Shaping a minibinder against a DUF4878 protein

The starting design is a 63-residue minibinder, two helices joined by a long loop, with all three parts resting against the target, a DUF4878 domain-containing protein from the Chryseobacterium group. None of these binders has been made or tested; structures and outcomes alike are computed.

Target sequence: MMKKKLLILLLSIFYTFSFSQNNYENTIKKDLTSFVQNMRSKDMDKAVEHIYPKYFNVVSKEQMKKILNLTYNNPAIKTTILDFKVLDVEKPEKINNEFFSFTNYRFKMNLKIDWTSFPNNQQIKAQISDGLYKKFGKENVIYSLKQDDYIINAKMKACAVSNNGNEWKFVIIDKNYKPELAKVLPEKILNKF

Starting design: MKKDLTEEELEEFLSLLPHFARNGPFGSEDAPPDPDRPPPSFEEAGRLIELFDRFLEEQRREQ

The predicted pose of the binder on its target:
């Protein structure tokens, strides 16, 4: 009697924990992968739909589309996403009827800039190269003299947000933009980065 | 028809572009802050986009 009741309780706890973990991990991974795939295919209209809507109180959806196109769909700055992987997904925390989860991911991209399009191209190349090394870490940016391009290994963090635990929108976490993110994220989440 | 960049606007563009490459959003979480400059604002992002669009249009016409 007691061993049977204890076994049933343990199985219930294990099942509940496994189901909860797999459900949010799988749905966050699915939605983050879809976000990256839309970026990869240069479909910024679809890509911005993966951004947490409150972020558009800081920068409009239309301006965000322009920023994404400038960054990832620019004829003078050719980007190709070579690899993407979700590294880990934290257990969601519920705050004011929304679930919040930190998700670590990485991507590798090839970045090829048409330097001949720019005046003073030697100076601009040096400045942009220095910027990329500092933004991503020098060990994460490999310049190829032969190809005149960069391979960038970006380790990123996002906050996944959902009102139902199944459909997730994202805020890309950047400590240098914490004042802007304070207008978007709850204080408890802001204090974790 | 978009207006060509003035010399002052071209200088502004060439200053903003490296600033965003170093200090713009969507970098690694652990990127160190620039001790000499605050991160660019979303207003500066809008300005860079306007200047870049005009720059690319200029380059297209010169082909």
């Amino acid at each position: 009697m007691m061993k049977k009741k204890l076994l049933i309780l343990l199985l219930s706890i294990f099942y509940t924990f496994s189901f909860s973990q797999n459900n949010y991990e799988n749905t966050i991974k699915k939605d983050l992968t879809s976000f990256v795939q839309n970026m990869r295919s240069k479909d910024m209209d679809k890509a911005v739909e993966h951004i947490y809507p409150k972020y558009f109180n800081v920068v409009s959806k239309e301006q965000m589309k322009k920023i994404l196109n400038l960054t990832y769909n620019n004829p003078a700055i050719k980007t190709t996403i070579l690899d993407f992987k979700v590294l880990d997904v934290e257990k969601p925390e519920k705050i004011n009827n929304e679930f919040f989860s930190f998700t670590n991911y990485r991507f590798k991209m090839n970045l090829k800039i048409d330097w001949t399009s720019f005046p003073n191209n030697q100076q601009i190349k040096a400045q942009i190269s220095d910027g990329l090394y500092k933004k991503f870490g020098k060990e994460n940016v490999i310049y190829s003299l032969k190809q005149d391009d960069y391979i960038i290994n970006a380790k990123m963090k996002a906050c996944a947000v959902s009102n139902n635990g199944n459909e997730w929108k994202f805020v890309i976490i950047d400590k240098n933009y914490k004042p802007e993110l304070a207008k978007v994220l709850p204080e408890k989440i802001l204090n974790k980065f | 028809m978009k207006k060509d960049l003035t010399e002052e606007e071209l200088e502004e563009f060439l200053s903003l572009l490296p600033h965003f490459a170093r200090n713009g959003p969507f970098g690694s979480e652990d990127a160190p802050p620039d001790p000499d400059r605050p991160p660019p604002s979303f207003e500066e992002a809008g300005r860079l986009i306007e200047l870049f669009d005009r720059f690319l249009e200029e380059q297209r016409r010169e082909q």

The binder's first helix lays Phe13, Leu14 and Leu17 on a hydrophobic patch formed by target Phe118, Ile124 and Ile128. Its loop hydrogen-bonds through the backbone to target Lys135, Asp174 and Tyr177. Its second helix sets Phe42, Ile49 and Phe52 along the surface around target Ile67 and Leu70. Each round swaps binder residues in the reference, the best design so far.

Round 1. Does swapping alanine 45 to valine give a stronger binder than the starting design?

Prediction: Yes, stronger, and this becomes the reference. Both side chains rest on target Ile67 from the second helix, but the larger valine probably fills the space better. Binder Phe20 and Phe26 also gain contact with target Leu70 and Ile67 respectively.

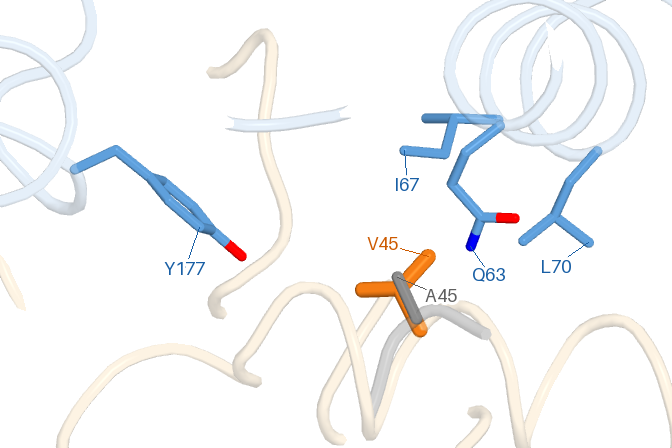
Alanine 45 (gray) to valine (orange), with target Gln63, Ile67, Leu70 and Tyr177 in blue. Dashes in these pictures mark polar contacts in a single prediction; the text goes by what most predictions agree on, which may be fewer bonds.

Round 2. Is binding worse with leucine 14 to glutamate, leucine 17 to glutamine, alanine 21 to glutamate and valine 45 to threonine?

Prediction: Yes, far worse, with no dependable binding position. The old side chains cover target Phe118, Pro119, Ile124, Ile128 and Ile67. Burying polar or charged groups against these greasy surfaces is probably costly, though no single swap can be blamed.

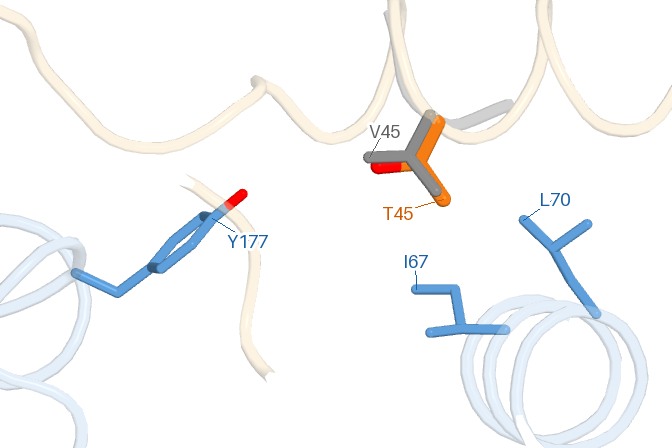
Valine 45 to threonine, overlaid on the earlier pose, near target Ile67, Leu70 and Tyr177.

Round 3. Do leucine 17 to isoleucine, proline 25 to lysine, proline 39 to methionine and proline 40 to valine improve on the reference?

Prediction: No, they are a large step backward, and the binder's placement becomes uncertain. In the reference, these loop prolines all meet target Tyr177. Proline restricts the backbone, so replacing it may loosen the loop, while isoleucine may fit differently against target Phe118 and Ile128.

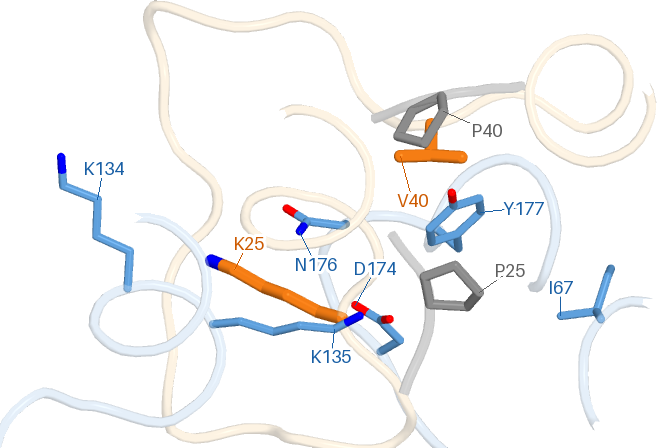
Proline 25 to lysine and proline 40 to valine, overlaid on the earlier pose, near target Lys135 and Tyr177.

Round 4. Should we prioritize a binder with glutamate 29 to serine and glycine 46 to alanine?

Prediction: No particular reason; binding is about the same. In the loop, serine keeps the backbone hydrogen bond to target Lys155 and adds one from its side chain, without evident benefit. Alanine, like glycine, only grazes target Gln63.

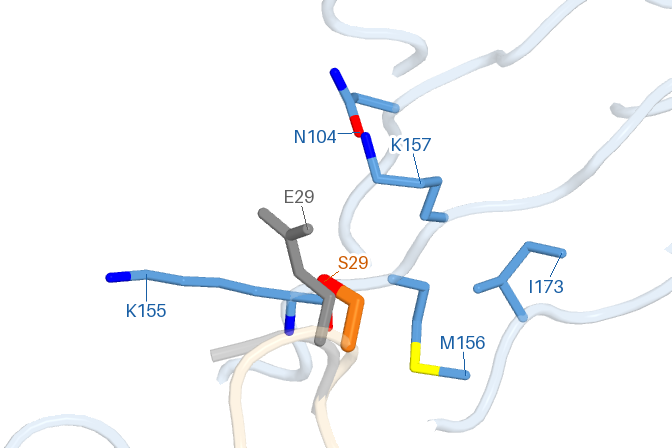
Glutamate 29 to serine beside target Lys155, Met156 and Lys157.

Round 5. Is the binder stronger with phenylalanine 13 to isoleucine, leucine 17 to glycine, phenylalanine 42 to asparagine and isoleucine 49 to tyrosine?

Prediction: No, much weaker, and no convincing complex forms. The swaps shrink side chains covering target Phe118, put a small polar group where a ring meets target Val58, Val59 and Tyr177, and add bulk beside target Leu70. Both helices probably lose their fit.

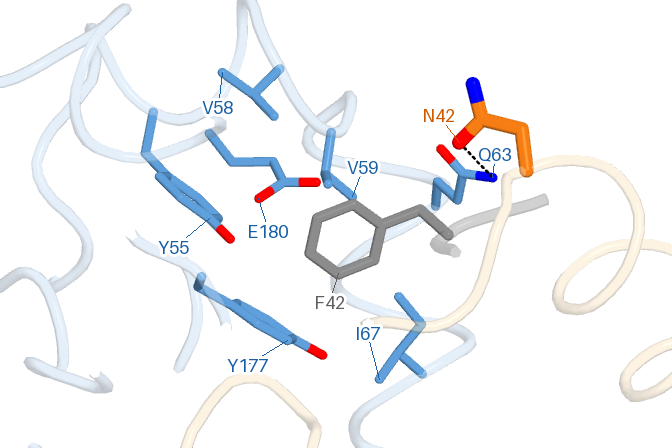
Phenylalanine 42 to asparagine, with target Val58, Val59, Ile67 and Tyr177.

Round 6. Does binding suffer with asparagine 23 to aspartate, proline 40 to serine, valine 45 to alanine and glutamine 59 to lysine?

Prediction: Yes, severely, leaving the pose unresolved. Binder Asn23 and Gln59 make only glancing contact in the reference, and the starting design docks with Ala45. Losing Pro40, whose backbone bonds to target Tyr177, may matter, but so may the new charges.

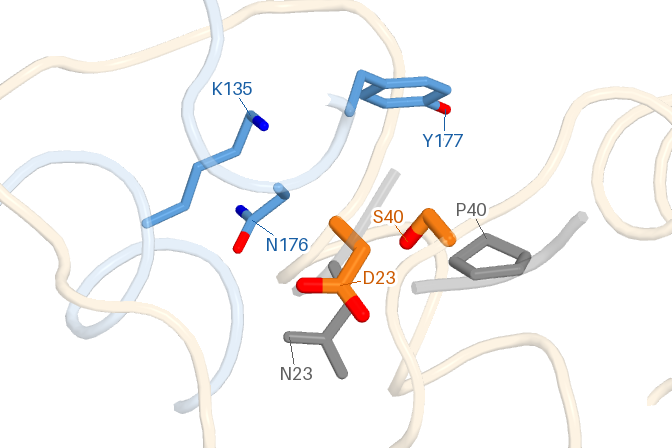
Asparagine 23 to aspartate and proline 40 to serine, with target Lys135, Asn176 and Tyr177.

Round 7. Are phenylalanine 13 to tyrosine and arginine 22 to tyrosine an improvement?

Prediction: No, a major setback, with no reliable docking. Removing the arginine's positive charge beside target Lys134 looks attractive, so the contacts do not readily explain this. Perhaps a ring fits poorly against target Gly131, or the new hydroxyl at position 13 is unwelcome beside target Phe118.

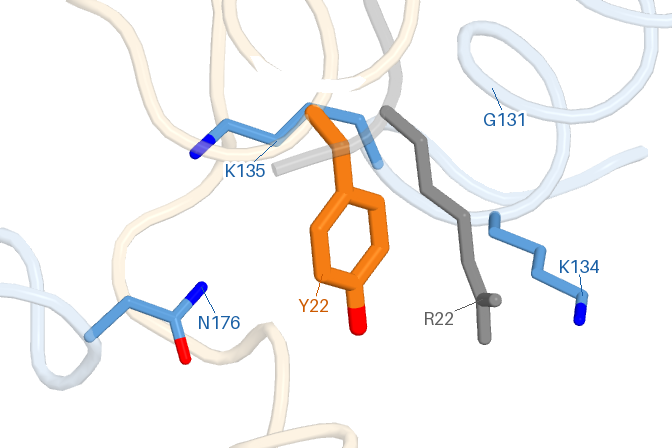
Arginine 22 to tyrosine, with target Gly131, Lys134 and Lys135.

Round 8. Do glutamate 29 to aspartate and glutamate 43 to aspartate deserve priority?

Prediction: Not particularly; binding is essentially unchanged. Binder Asp29 keeps the backbone bond to target Lys155, and position 43 has no lasting contact either way, so shortening these acids apparently costs little.

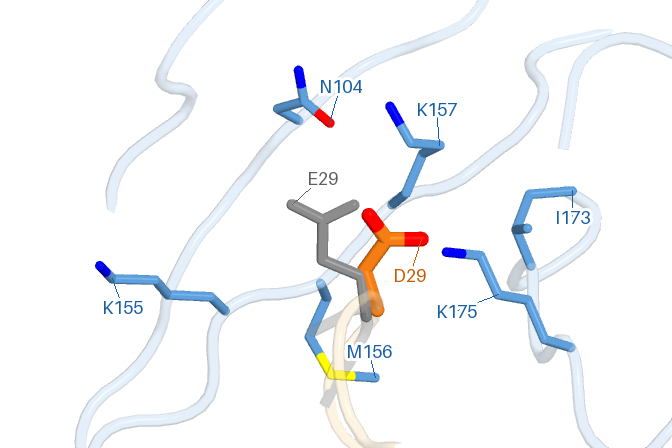
Glutamate 29 to aspartate beside target Lys155, Met156 and Lys157.

Round 9. Do phenylalanine 20 to tyrosine and glycine 24 to tyrosine make a stronger binder?

Prediction: No, weaker. Binder Tyr20 gains a hydrogen bond to target Thr71, and binder Tyr24 reaches target Met109 and Phe136. Yet the loop loses backbone bonds to target Lys135 and Lys155, which suggests that the added bulk displaces it.

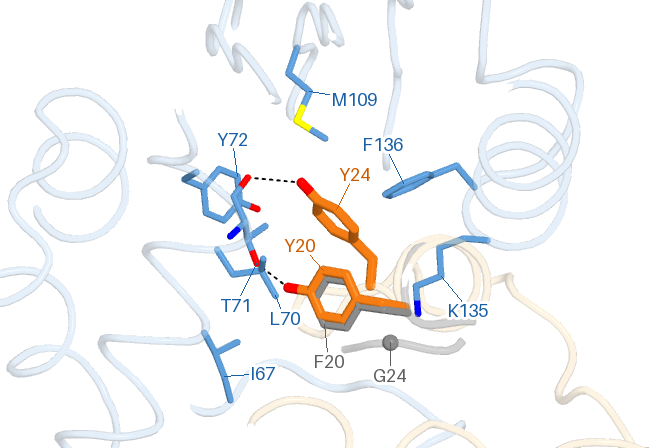
Glycine 24 to tyrosine and phenylalanine 20 to tyrosine near target Thr71, Met109, Lys135 and Phe136.

Round 10. Is a variant with glutamate 29 to glutamine and proline 32 to glutamate worse at binding?

Prediction: No, it is better, and it becomes the reference. Binder Gln29 keeps its backbone bond and now also leans on target Lys155, while binder Ser28 adds hydrogen bonds to the backbone of target Lys135 and Phe136. Binder Glu32 only brushes target Lys134, though its charge may suit this lysine-rich area. Either swap could be responsible.

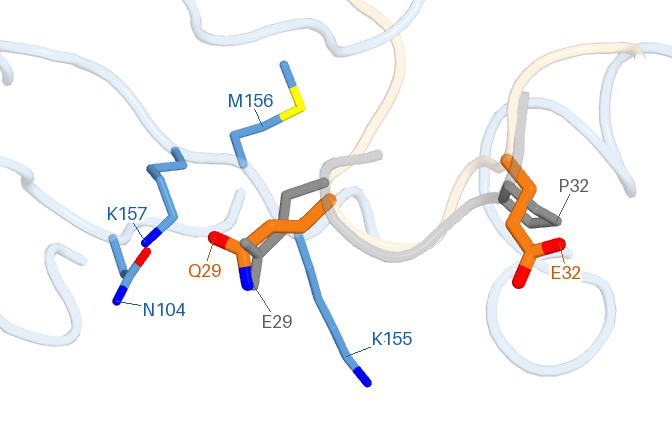
Glutamate 29 to glutamine and proline 32 to glutamate, with target Lys155, Met156 and Lys157.

Round 11. Do serine 28 to tryptophan and glutamine 59 to asparagine improve binding?

Prediction: No, they are a step backward. Tryptophan still touches target Phe136 but gives up serine's hydrogen bonds to the backbone there and at target Lys135. That loss in the loop seems to outweigh the asparagine's new bond to target Ser117.

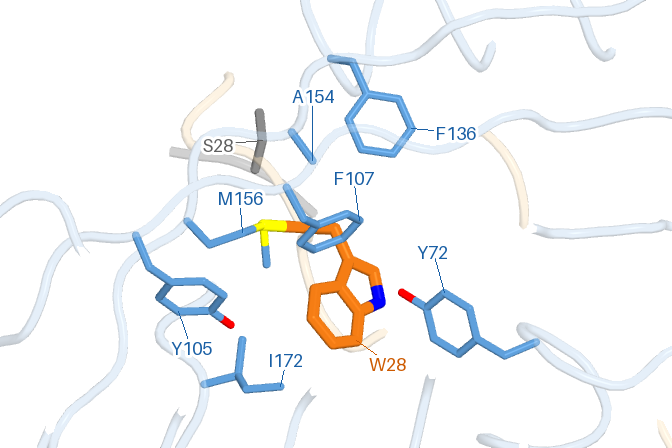
Serine 28 to tryptophan among target Tyr72, Phe107, Phe136 and Met156.

Round 12. Should we favor phenylalanine 13 to asparagine, glutamate 32 to arginine, phenylalanine 42 to alanine and leucine 56 to isoleucine?

Prediction: No, set this variant aside; binding falls sharply and no trustworthy pose remains. Stripping the rings that cover target Phe118, Val58 and Val59 is a likely cause. A positive charge near target Lys134 and a reshaped contact with target Pro75 may contribute.

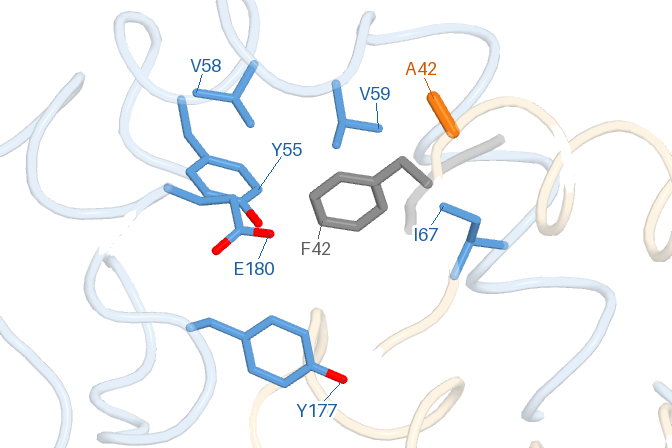
Phenylalanine 42 to alanine, with target Val58, Val59, Ile67 and Tyr177.

Round 13. Is binding stronger with leucine 17 to phenylalanine, arginine 37 to aspartate, phenylalanine 42 to tyrosine and glycine 46 to phenylalanine?

Prediction: Yes, stronger, and these swaps enter the reference. Binder Phe17 keeps leucine's contacts and extends to target Ile77. In the loop, Asp37 forms a salt bridge with target Lys134, where arginine had no steady partner. On the second helix, Tyr42 retains the ring's packing and hydrogen-bonds to target Tyr55, while Phe46 covers target Val59, Gln63 and Ile67. Each is a plausible gain, but their shares cannot be separated.

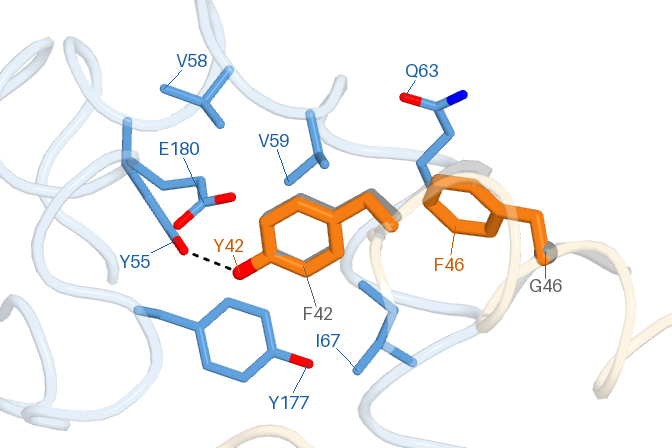
Phenylalanine 42 to tyrosine and glycine 46 to phenylalanine near target Tyr55, Val59, Gln63 and Ile67.

Round 14. Is the binder worse with phenylalanine 20 to lysine, glycine 24 to serine, serine 28 to glycine and leucine 48 to phenylalanine?

Prediction: Yes, far worse. Binder positions 20 and 48 still meet target Leu70, and the new serine bonds to target Tyr72. However, position 28 loses its bonds to target Lys135 and Lys155, and the first helix loses contacts with target Phe118, Pro119 and Ile128, suggesting a broader shift.

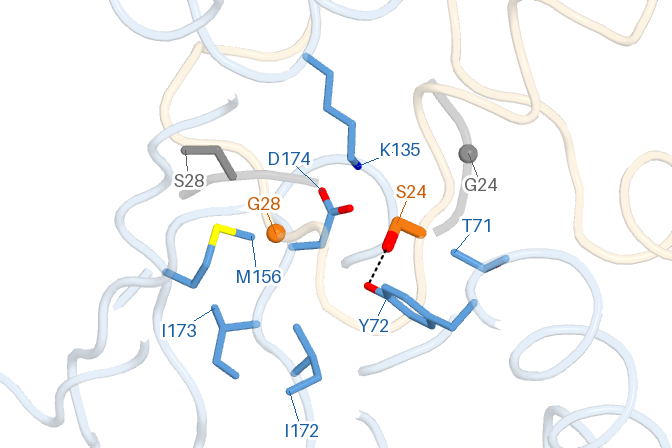
Serine 28 to glycine and glycine 24 to serine near target Tyr72, Lys135 and Asp174.

Round 15. Are proline 18 to alanine and glutamine 29 to aspartate worth prioritizing?

Prediction: Not especially; binding is comparable, and the reference stands. Alanine sits more loosely on target Gln127 and Ile128, while aspartate preserves the backbone bond to target Lys155. A regained bond from binder Phe20 to target Lys135 may offset the looser packing.

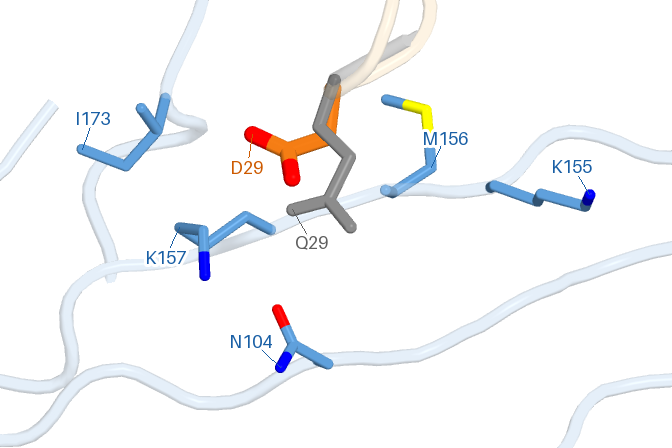
Glutamine 29 to aspartate beside target Lys155, Met156 and Lys157.

The best design comes from round 13 and is predicted to bind far better than the start. It carries Val45 from round 1, Gln29 and Glu32 from round 10, and Phe17, Asp37, Tyr42 and Phe46.

Final design: MKKDLTEEELEEFLSLFPHFARNGPFGSQDAEPDPDDPPPSYEEVFRLIELFDRFLEEQRREQ

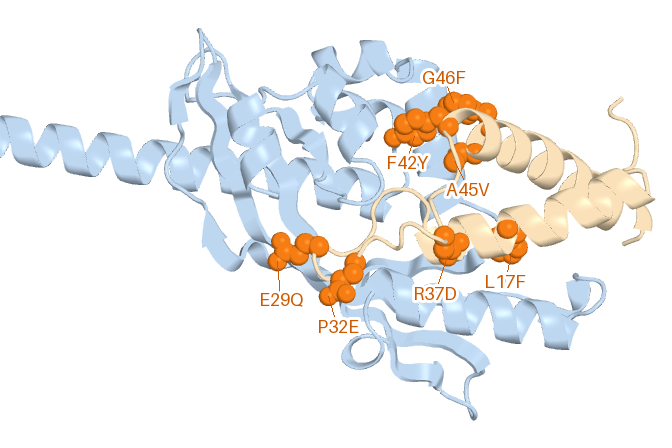
The final complex, target pale blue and binder pale orange, with side chains changed from the start as orange spheres.

So what does this target want? The predictions favor hydrophobic cover from both helices: binder Phe13 and Phe17 on the patch around target Phe118, and binder Tyr42, Phe46, Ile49 and Phe52 around target Val59, Ile67 and Leu70, with valine preferred over alanine at 45. In the binder's loop, they favor keeping prolines 25, 39 and 40, Gly24, Phe26 and a hydrogen-bonding Ser28, with acidic side chains near target Lys134. Binder position 29 bonds through its backbone and accepts several polar residues.

The predictions disfavor small or polar replacements for the large hydrophobic side chains, and bulk in the loop that costs backbone hydrogen bonds. Most of these preferences come from grouped swaps, so they are firmer as a pattern than at any one position.